A single tryptophan stands out on the patch of target studied here. Around it lie several positively charged arginines and lysines, one glutamate, and a scattering of greasy side chains: leucines, valines and a cysteine. A binder for this patch has to satisfy both the grease and the charge. The target is a tyrosine recombinase domain-containing protein from Verrucomicrobiota; enzymes of this family cut and rejoin DNA.

The binder is a small protein of 64 residues, with two helices facing the target and a short loop at its tail. Each trial below mutates the best design so far, called the template, and a mutant replaces the template only if it is predicted to bind better. Every structure and every effect described here is computed, and no experiment has yet checked any of them.

Target sequence: MSLSAYDEGGRRKYLSLAEGKRFIERSCVLPLREQLFCKLLYFSGCRISEALSLTLNDIDFEENYLRVRTLKQRSKATVRRIPVPQELAKKLEENATDDGKLWNFSRTTAWREVKLVMLVSEIYGPQASPKGLRHGFGVRCALAGIPVTQIQDWMGHSSVETTAIYLDVRDGEERELMSRTWNFIEK
Starting binder, the first template: MDEEEIREIIEKMKAAAKAFYKEIQKIMKSPKGSEKDKEKLYKKVWKPLTKPFRKIEPIEFKDD

The tryptophan is the target's Trp111. Its neighbors include the target's Arg112, Glu113, Lys115 and Leu116.

Problem: Trial 1 changes three aromatic residues of the binder: phenylalanine 20 to methionine on helix 1, and tyrosine 42 to phenylalanine and tryptophan 46 to isoleucine on helix 2. What's the likely effect?

Solution: Likely a loss in binding, so the template stays as it is. In the template, the binder's Phe20 lies against the target's Val29, Tyr42 covers Leu30 and Pro31 while hydrogen-bonding to Glu113, and Trp46 rests on Leu116. Met20 and Ile46 only graze the target. Phe42 keeps its greasy contacts but loses the hydrogen bond, presumably because it has no hydroxyl. The three changes come together, so the loss can't be pinned on one.

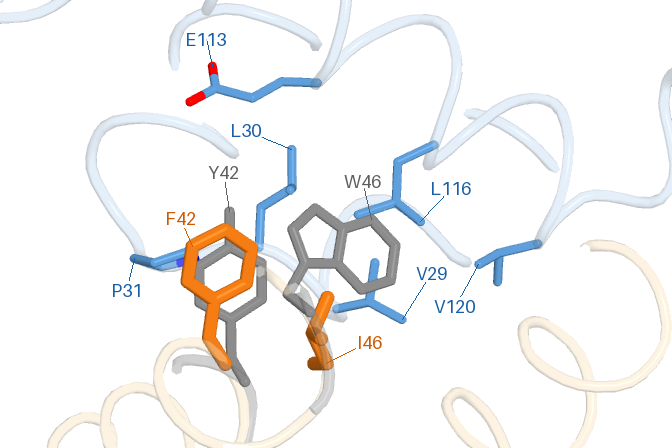
Tyrosine 42 to phenylalanine and tryptophan 46 to isoleucine, near the target's Leu30, Pro31, Glu113 and Leu116 (old side chain gray, new one orange, target blue). Dashes in these pictures mark polar contacts in a single prediction; the text follows the consensus of the predictions, so the two can differ.

Problem: Trial 2 works near the binder's tail: leucine 49 to alanine and phenylalanine 61 to leucine on helix 2, and lysine 62 to arginine in the loop. Is this set likely to strengthen binding?

Solution: No, it's probably neutral, and the template is kept. Positions 49 and 62 have no lasting contact with the target before or after. Phe61 sits on the target's Arg107 and Thr108; Leu61 sits on Arg107 and Trp111, and its backbone hydrogen-bonds to Arg107. One greasy side chain seems to stand in for another here.

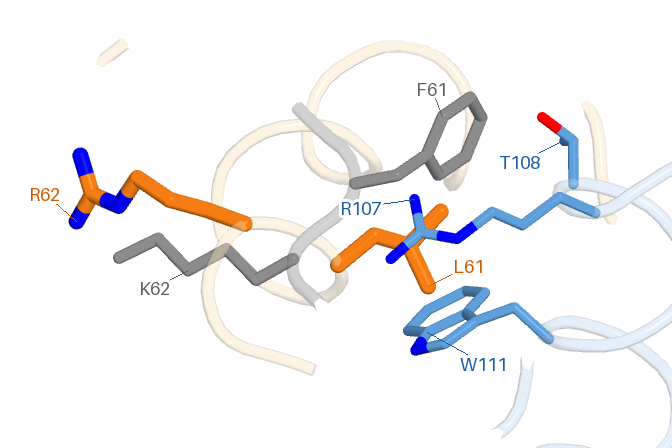
Phenylalanine 61 to leucine and lysine 62 to arginine, near the target's Arg107, Thr108 and Trp111.

Problem: Trial 3 makes a single mutation at the binder's last residue, aspartate 64 to glycine. Could it weaken the interaction with the target?

Solution: Unlikely; it should strengthen it, and glycine 64 enters the template. Asp64 merely brushes the target's Arg47 and Lys72. Gly64 hydrogen-bonds through its backbone to Arg134. Farther away, the binder's Trp46 gains contact with the target's Arg112 and Glu113, and Leu49 reaches Leu116. Glycine's small size may let the tail settle closer, though the contacts don't prove it.

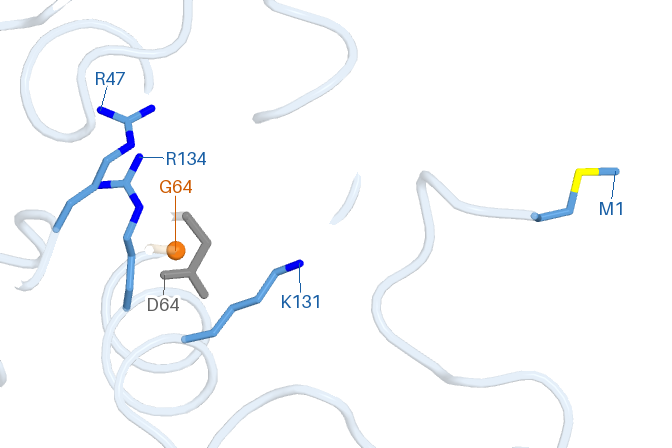
Aspartate 64 to glycine, near the target's Arg47, Lys131 and Arg134.

Problem: Trial 4 puts in smaller or greasier residues: phenylalanine 20 to leucine on helix 1, glutamate 35 to leucine at the start of helix 2, and lysine 62 to valine in the loop. What's the likely effect?

Solution: Likely a large loss in binding, and the template stands. Phe20 covers the target's Val29 and Val120; Leu20 covers Val29 and Leu116. Glu35 and Lys62 have only glancing contacts, with Leu32 and Arg107, and both vanish. The binder's Trp46 also leaves Arg112 and Glu113 for Leu119. These shifts look modest beside so large a predicted drop, so the contacts don't fully explain it.

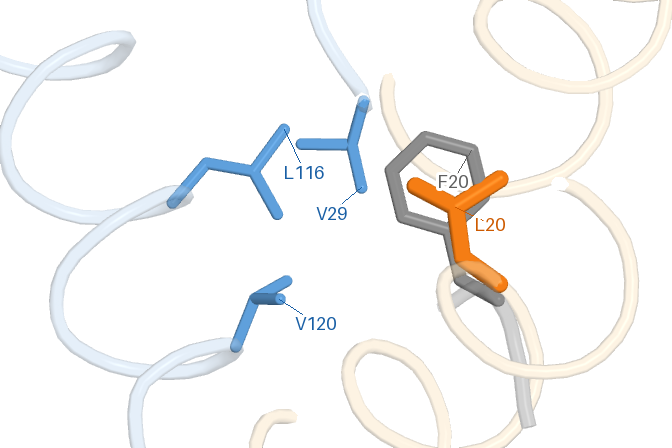
Phenylalanine 20 to leucine, near the target's Val29, Leu116 and Val120.

Problem: Trial 5 combines lysine 14 to methionine on helix 1 with two loop mutations, lysine 62 to phenylalanine and glycine 64 to arginine. Is it likely to strengthen binding?

Solution: No, it probably weakens it, and the template is unchanged. Residue 14 rests on the target's Tyr124 either way. Phe62 loses the light touch Lys62 had on Arg107. At the tail, the backbone hydrogen bond to Arg134 disappears, and Arg64 just skims Pro126. A positive charge probably fits poorly beside the target's own arginines and lysines, but the three changes aren't separated.

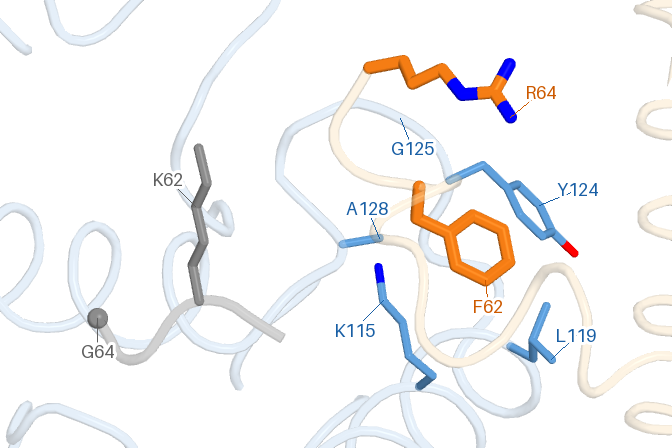
Glycine 64 to arginine and lysine 62 to phenylalanine, with the target's Lys115, Leu119 and Tyr124 in view.

Problem: Trial 6 sets three mutations along helix 2: glutamate 35 to leucine, threonine 50 to glutamate and phenylalanine 53 to glutamate. Could they weaken the interaction with the target?

Solution: Yes, they likely weaken it by a large margin, and the template holds. Phe53 lies among the target's Trp111, Lys115 and Leu119; Glu53 keeps none of these contacts. Thr50 sits on Arg112, whereas Glu50 ends up near Glu113, a like charge that probably repels it. The whole binder shifts on the target. Which mutation matters most can't be told.

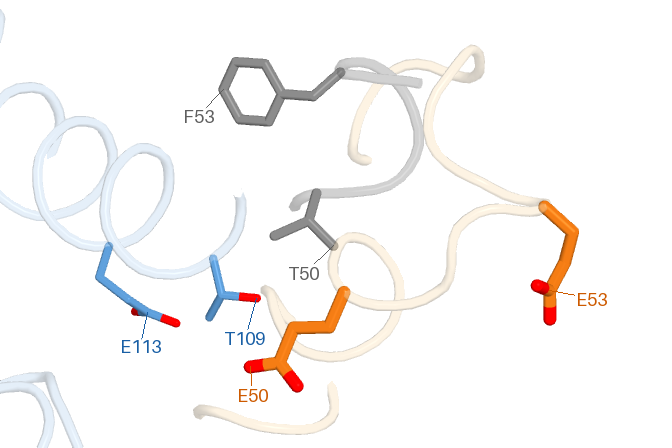
Threonine 50 to glutamate and phenylalanine 53 to glutamate, near the target's Thr109 and Glu113.

Problem: Trial 7 spans the binder: isoleucine 24 to phenylalanine on helix 1, tryptophan 46 to arginine on helix 2, and glycine 64 to glutamate at the tail. What's the likely effect?

Solution: Likely a gain in binding, and all three mutations join the template. Phe24 covers the target's Cys28 as well as Val29, which Ile24 already touched. Glu64 trades the backbone hydrogen bond to Arg134 for contact with Lys72, where its opposite charge probably helps. Arg46 gives up most of Trp46's contacts and only skims Glu113 and Leu116. The gain belongs to the set, not to any one member.

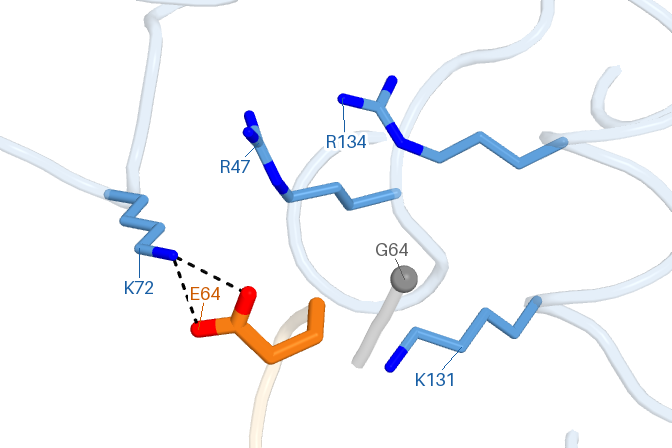
Glycine 64 to glutamate, near the target's Arg47, Lys72, Lys131 and Arg134.

Problem: Trial 8 changes two neighbors on helix 1, phenylalanine 20 to isoleucine and tyrosine 21 to glutamine, plus lysine 38 to valine on helix 2. Is this likely to strengthen binding?

Solution: No, it probably weakens it severely, and the template remains. Phe20 covers the target's Val29 and Val120, and Tyr21 covers those two and Arg26; Lys38 just brushes Cys28. With the mutations, the model can't place the binder reliably, so there are no new contacts to read. Losing two aromatic side chains at once is a plausible cause.

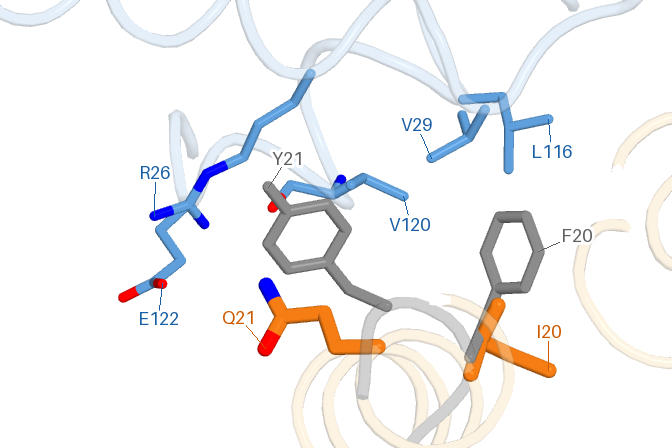
Tyrosine 21 to glutamine and phenylalanine 20 to isoleucine, laid over the earlier pose near the target's Arg26, Val29 and Val120.

Problem: Trial 9 replaces charged residues with greasy ones: lysine 38 to leucine on helix 2, and aspartate 63 to leucine and glutamate 64 to tryptophan in the tail. Could this weaken the interaction with the target?

Solution: Yes, it likely weakens it greatly, and the template stays put. The binder's Asp63 touches the target's Arg47 and hydrogen-bonds to Ser49, while Glu64 meets Lys72. In the mutant the binder sits differently: Leu63 and Trp64 both meet Phe43, and Trp64 also reaches Leu88. Two greasy tail residues probably favor other greasy surface over the charged area they left.

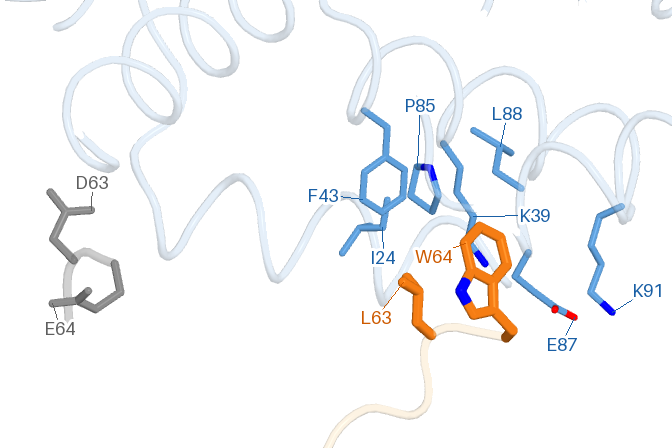
Glutamate 64 to tryptophan and aspartate 63 to leucine, near the target's Lys39, Phe43, Glu87 and Leu88.

Problem: Trial 10 alters charge at three places: lysine 38 to glutamine and arginine 54 to aspartate on helix 2, and aspartate 63 to asparagine in the loop. What's the likely effect?

Solution: Likely no real change, so the template carries on as before. Arg54 lies against the target's Arg112 despite the matching charge; Asp54 forms a salt bridge with it instead. But Asn63 loses the contacts with Arg47 and Ser49, and the backbone hydrogen bond from the binder's Glu60 to Arg107 goes too. The gain and the losses may cancel.

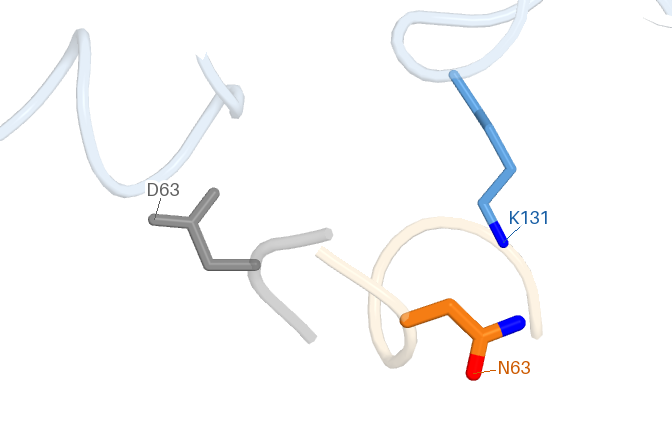
Aspartate 63 to asparagine, near the target's Lys131.

Problem: Trial 11 pairs two helix 1 mutations, alanine 17 to valine and tyrosine 21 to glutamate, with phenylalanine 53 to aspartate on helix 2. Is it likely to strengthen binding?

Solution: No, it probably weakens it greatly, and the template is retained. Ala17 fits against the target's Leu119 and Val120, Tyr21 against Arg26, Val29 and Val120, and Phe53 against Lys115 and Leu119. The mutant has no dependable placement, so its contacts can't be described. Putting two acids where aromatics met greasy surface is a likely reason, though valine 17 can't be cleared.

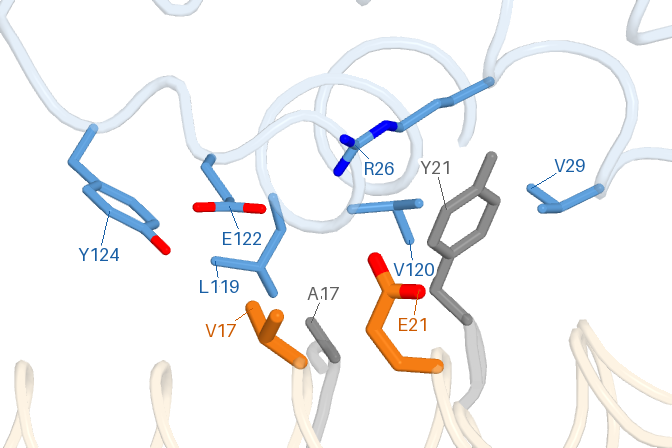
Tyrosine 21 to glutamate and alanine 17 to valine, laid over the earlier pose near the target's Arg26, Val29, Leu119 and Val120.

Problem: Trial 12 makes tyrosine 21 to arginine and phenylalanine 24 to leucine on helix 1, and glutamate 60 to lysine near the end of helix 2. Could these weaken the interaction with the target?

Solution: Yes, they likely weaken it by a wide margin, and the template persists. Arg21 still reaches the target's Arg26 and Val120 but loses Val29, and its charge probably clashes with that of Arg26. Leu24 keeps Val29 but not Cys28. Lys60 lacks the backbone hydrogen bond Glu60 made to Arg107. The share of each is unknown.

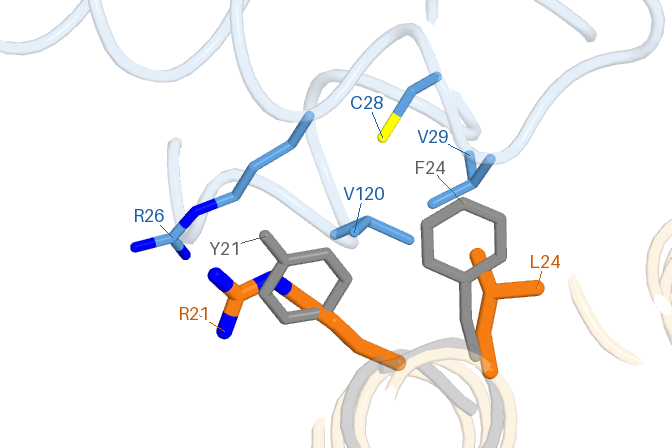
Tyrosine 21 to arginine and phenylalanine 24 to leucine, near the target's Arg26, Cys28, Val29 and Val120.

Problem: Trial 13 is a single mutation on helix 2, arginine 54 to phenylalanine. What's the likely effect?

Solution: Likely no real change, and arginine 54 stays in the template. Arg54 lies on the target's Arg112; Phe54 covers Arg112, Trp111 and Thr108. It also removes a like charge, yet the extra contact brings no predicted benefit. Elsewhere, the binder's Arg46 moves close to Arg112, and Ala17 loses Val120, which may offset it.

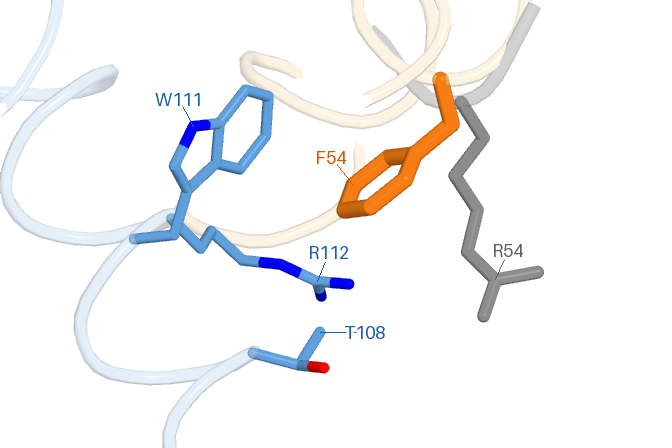
Arginine 54 to phenylalanine, near the target's Thr108, Trp111 and Arg112.

Problem: Trial 14 brings methionine 28 to lysine at the end of helix 1, and leucine 49 to methionine and threonine 50 to asparagine on helix 2. Is it likely to strengthen binding?

Solution: Yes, likely, and the three mutations enter the template. Thr50 touches the target's Arg112 and Leu116; Asn50 hydrogen-bonds to Arg112, which its polar side chain probably favors. Met49 holds Leu116 more loosely than Leu49 did, and Lys28 barely meets Cys28. The binder's Phe20 gains Leu116, while Glu57 loses a salt bridge with Lys115. No single mutation can claim the gain.

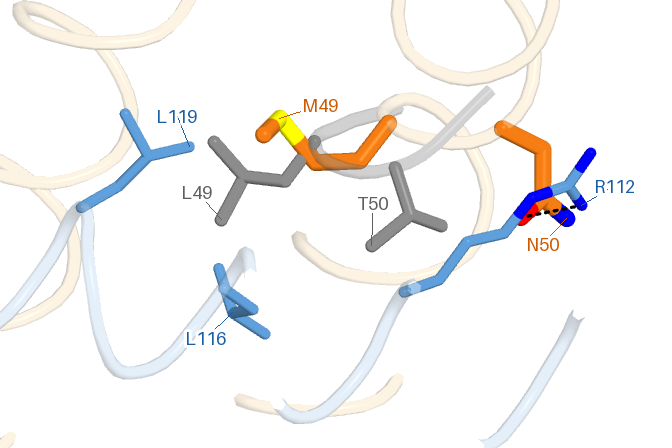
Threonine 50 to asparagine and leucine 49 to methionine, near the target's Arg112, Leu116 and Leu119.

Problem: Trial 15 takes phenylalanine 53 to glutamate and glutamate 60 to lysine on helix 2, with aspartate 63 to glutamine in the loop. Could this weaken the interaction with the target?

Solution: Yes, it likely weakens it greatly, and the template survives intact. Phe53 touches five target residues: Trp111, Arg112, Lys115, Leu116 and Leu119. Glu53 swaps them for hydrogen bonds to Ser106 and Thr109. Glu60's salt bridge with Lys115 is lost, as expected when its charge is reversed, and so is Asp63's backbone hydrogen bond to Lys131. The binder shifts, and the contributions can't be separated.

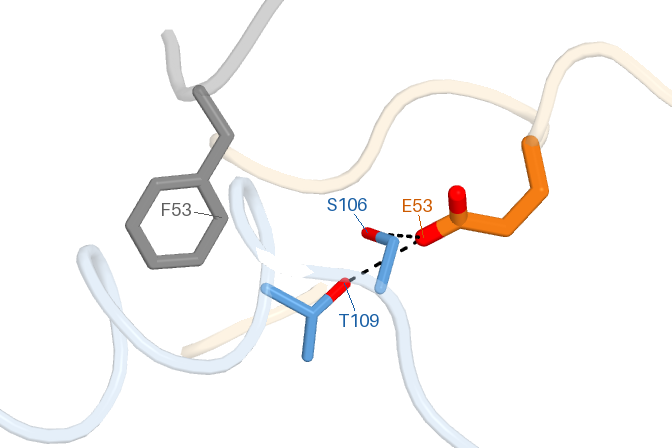
Phenylalanine 53 to glutamate, near the target's Ser106 and Thr109.

Problem: Trial 16 joins phenylalanine 20 to tryptophan on helix 1 with arginine 54 to glutamate and phenylalanine 61 to tyrosine on helix 2. What's the likely effect?

Solution: Likely a loss in binding, so the template doesn't change. Trp20 keeps Phe20's contacts with the target's Val29, Leu116 and Val120, and Glu54 gains a salt bridge with Arg112. However, Tyr61 only skims Arg107, where Phe61 also covered Thr108 and Trp111, and the binder's Arg46 lets go of Arg112 and Glu113 as the pose shifts. Those lost contacts probably outweigh the new salt bridge.

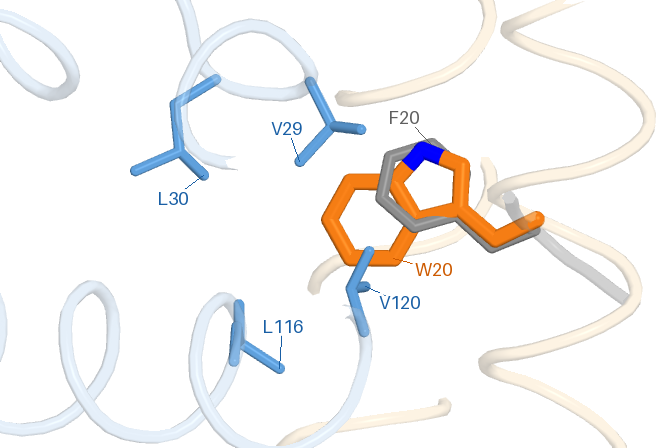
Phenylalanine 20 to tryptophan, near the target's Val29, Leu30, Leu116 and Val120.

Problem: Trial 17 is one small mutation in the loop between the helices, serine 34 to threonine. Is it likely to strengthen binding?

Solution: No, it's probably neutral, and serine 34 is kept. Neither residue has lasting contact with the target. The two side chains are also alike, both small and carrying a hydroxyl, so little change is expected.

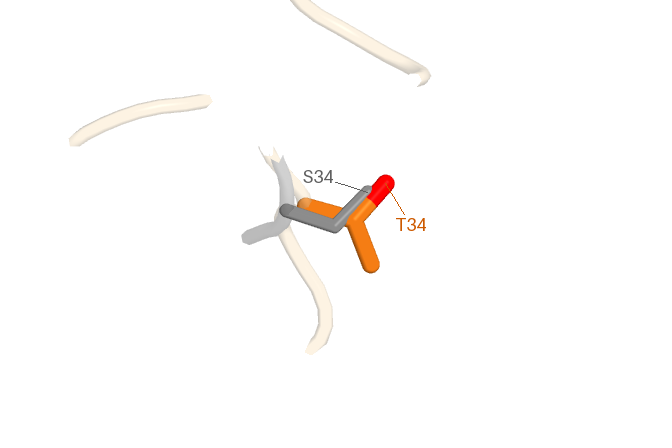
Serine 34 to threonine, with no target residue close enough to be drawn.

The overall best is therefore the template from trial 14, predicted to bind far better than the starting binder. It carries phenylalanine 24, lysine 28, arginine 46, methionine 49, asparagine 50 and glutamate 64.

Final binder: MDEEEIREIIEKMKAAAKAFYKEFQKIKKSPKGSEKDKEKLYKKVRKPMNKPFRKIEPIEFKDE

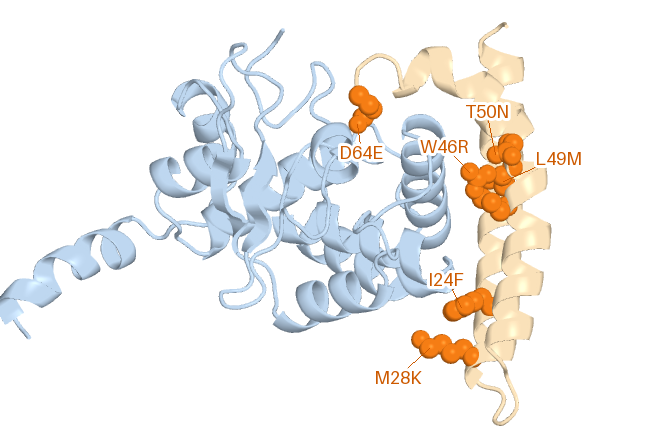
The whole final complex, target pale blue and binder pale orange, with the side chains that differ from the start as orange spheres.

What does this target want from a binder? On helix 1, the predictions favor aromatic side chains at positions 20, 21 and 24, set against the target's Val29 and its greasy neighbors. Every replacement of Phe20 or Tyr21 comes with a predicted loss, though always alongside other mutations. On helix 2, Phe53 looks central beside Trp111 and Leu119: all three sets that put an acid there are predicted to be far worse. Tyr42 is best kept for both its ring and its hydrogen bond to Glu113, and position 61 seems to want a greasy side chain.

Polar and charged groups belong around the edge. Asparagine 50 suits Arg112, and Glu60 suits Lys115; both sets with lysine at 60 do badly. At the tail, glycine 64 is predicted to improve on aspartate by itself, and glutamate does well as part of a set, while arginine and tryptophan appear only in losing sets. Position 54 is forgiving, since phenylalanine alone changes little.

The things to avoid are acids in the greasy center, positive charge near Arg26, and greasy residues in the tail. Most of these lessons rest on mutations made together, so they are leads to test one at a time.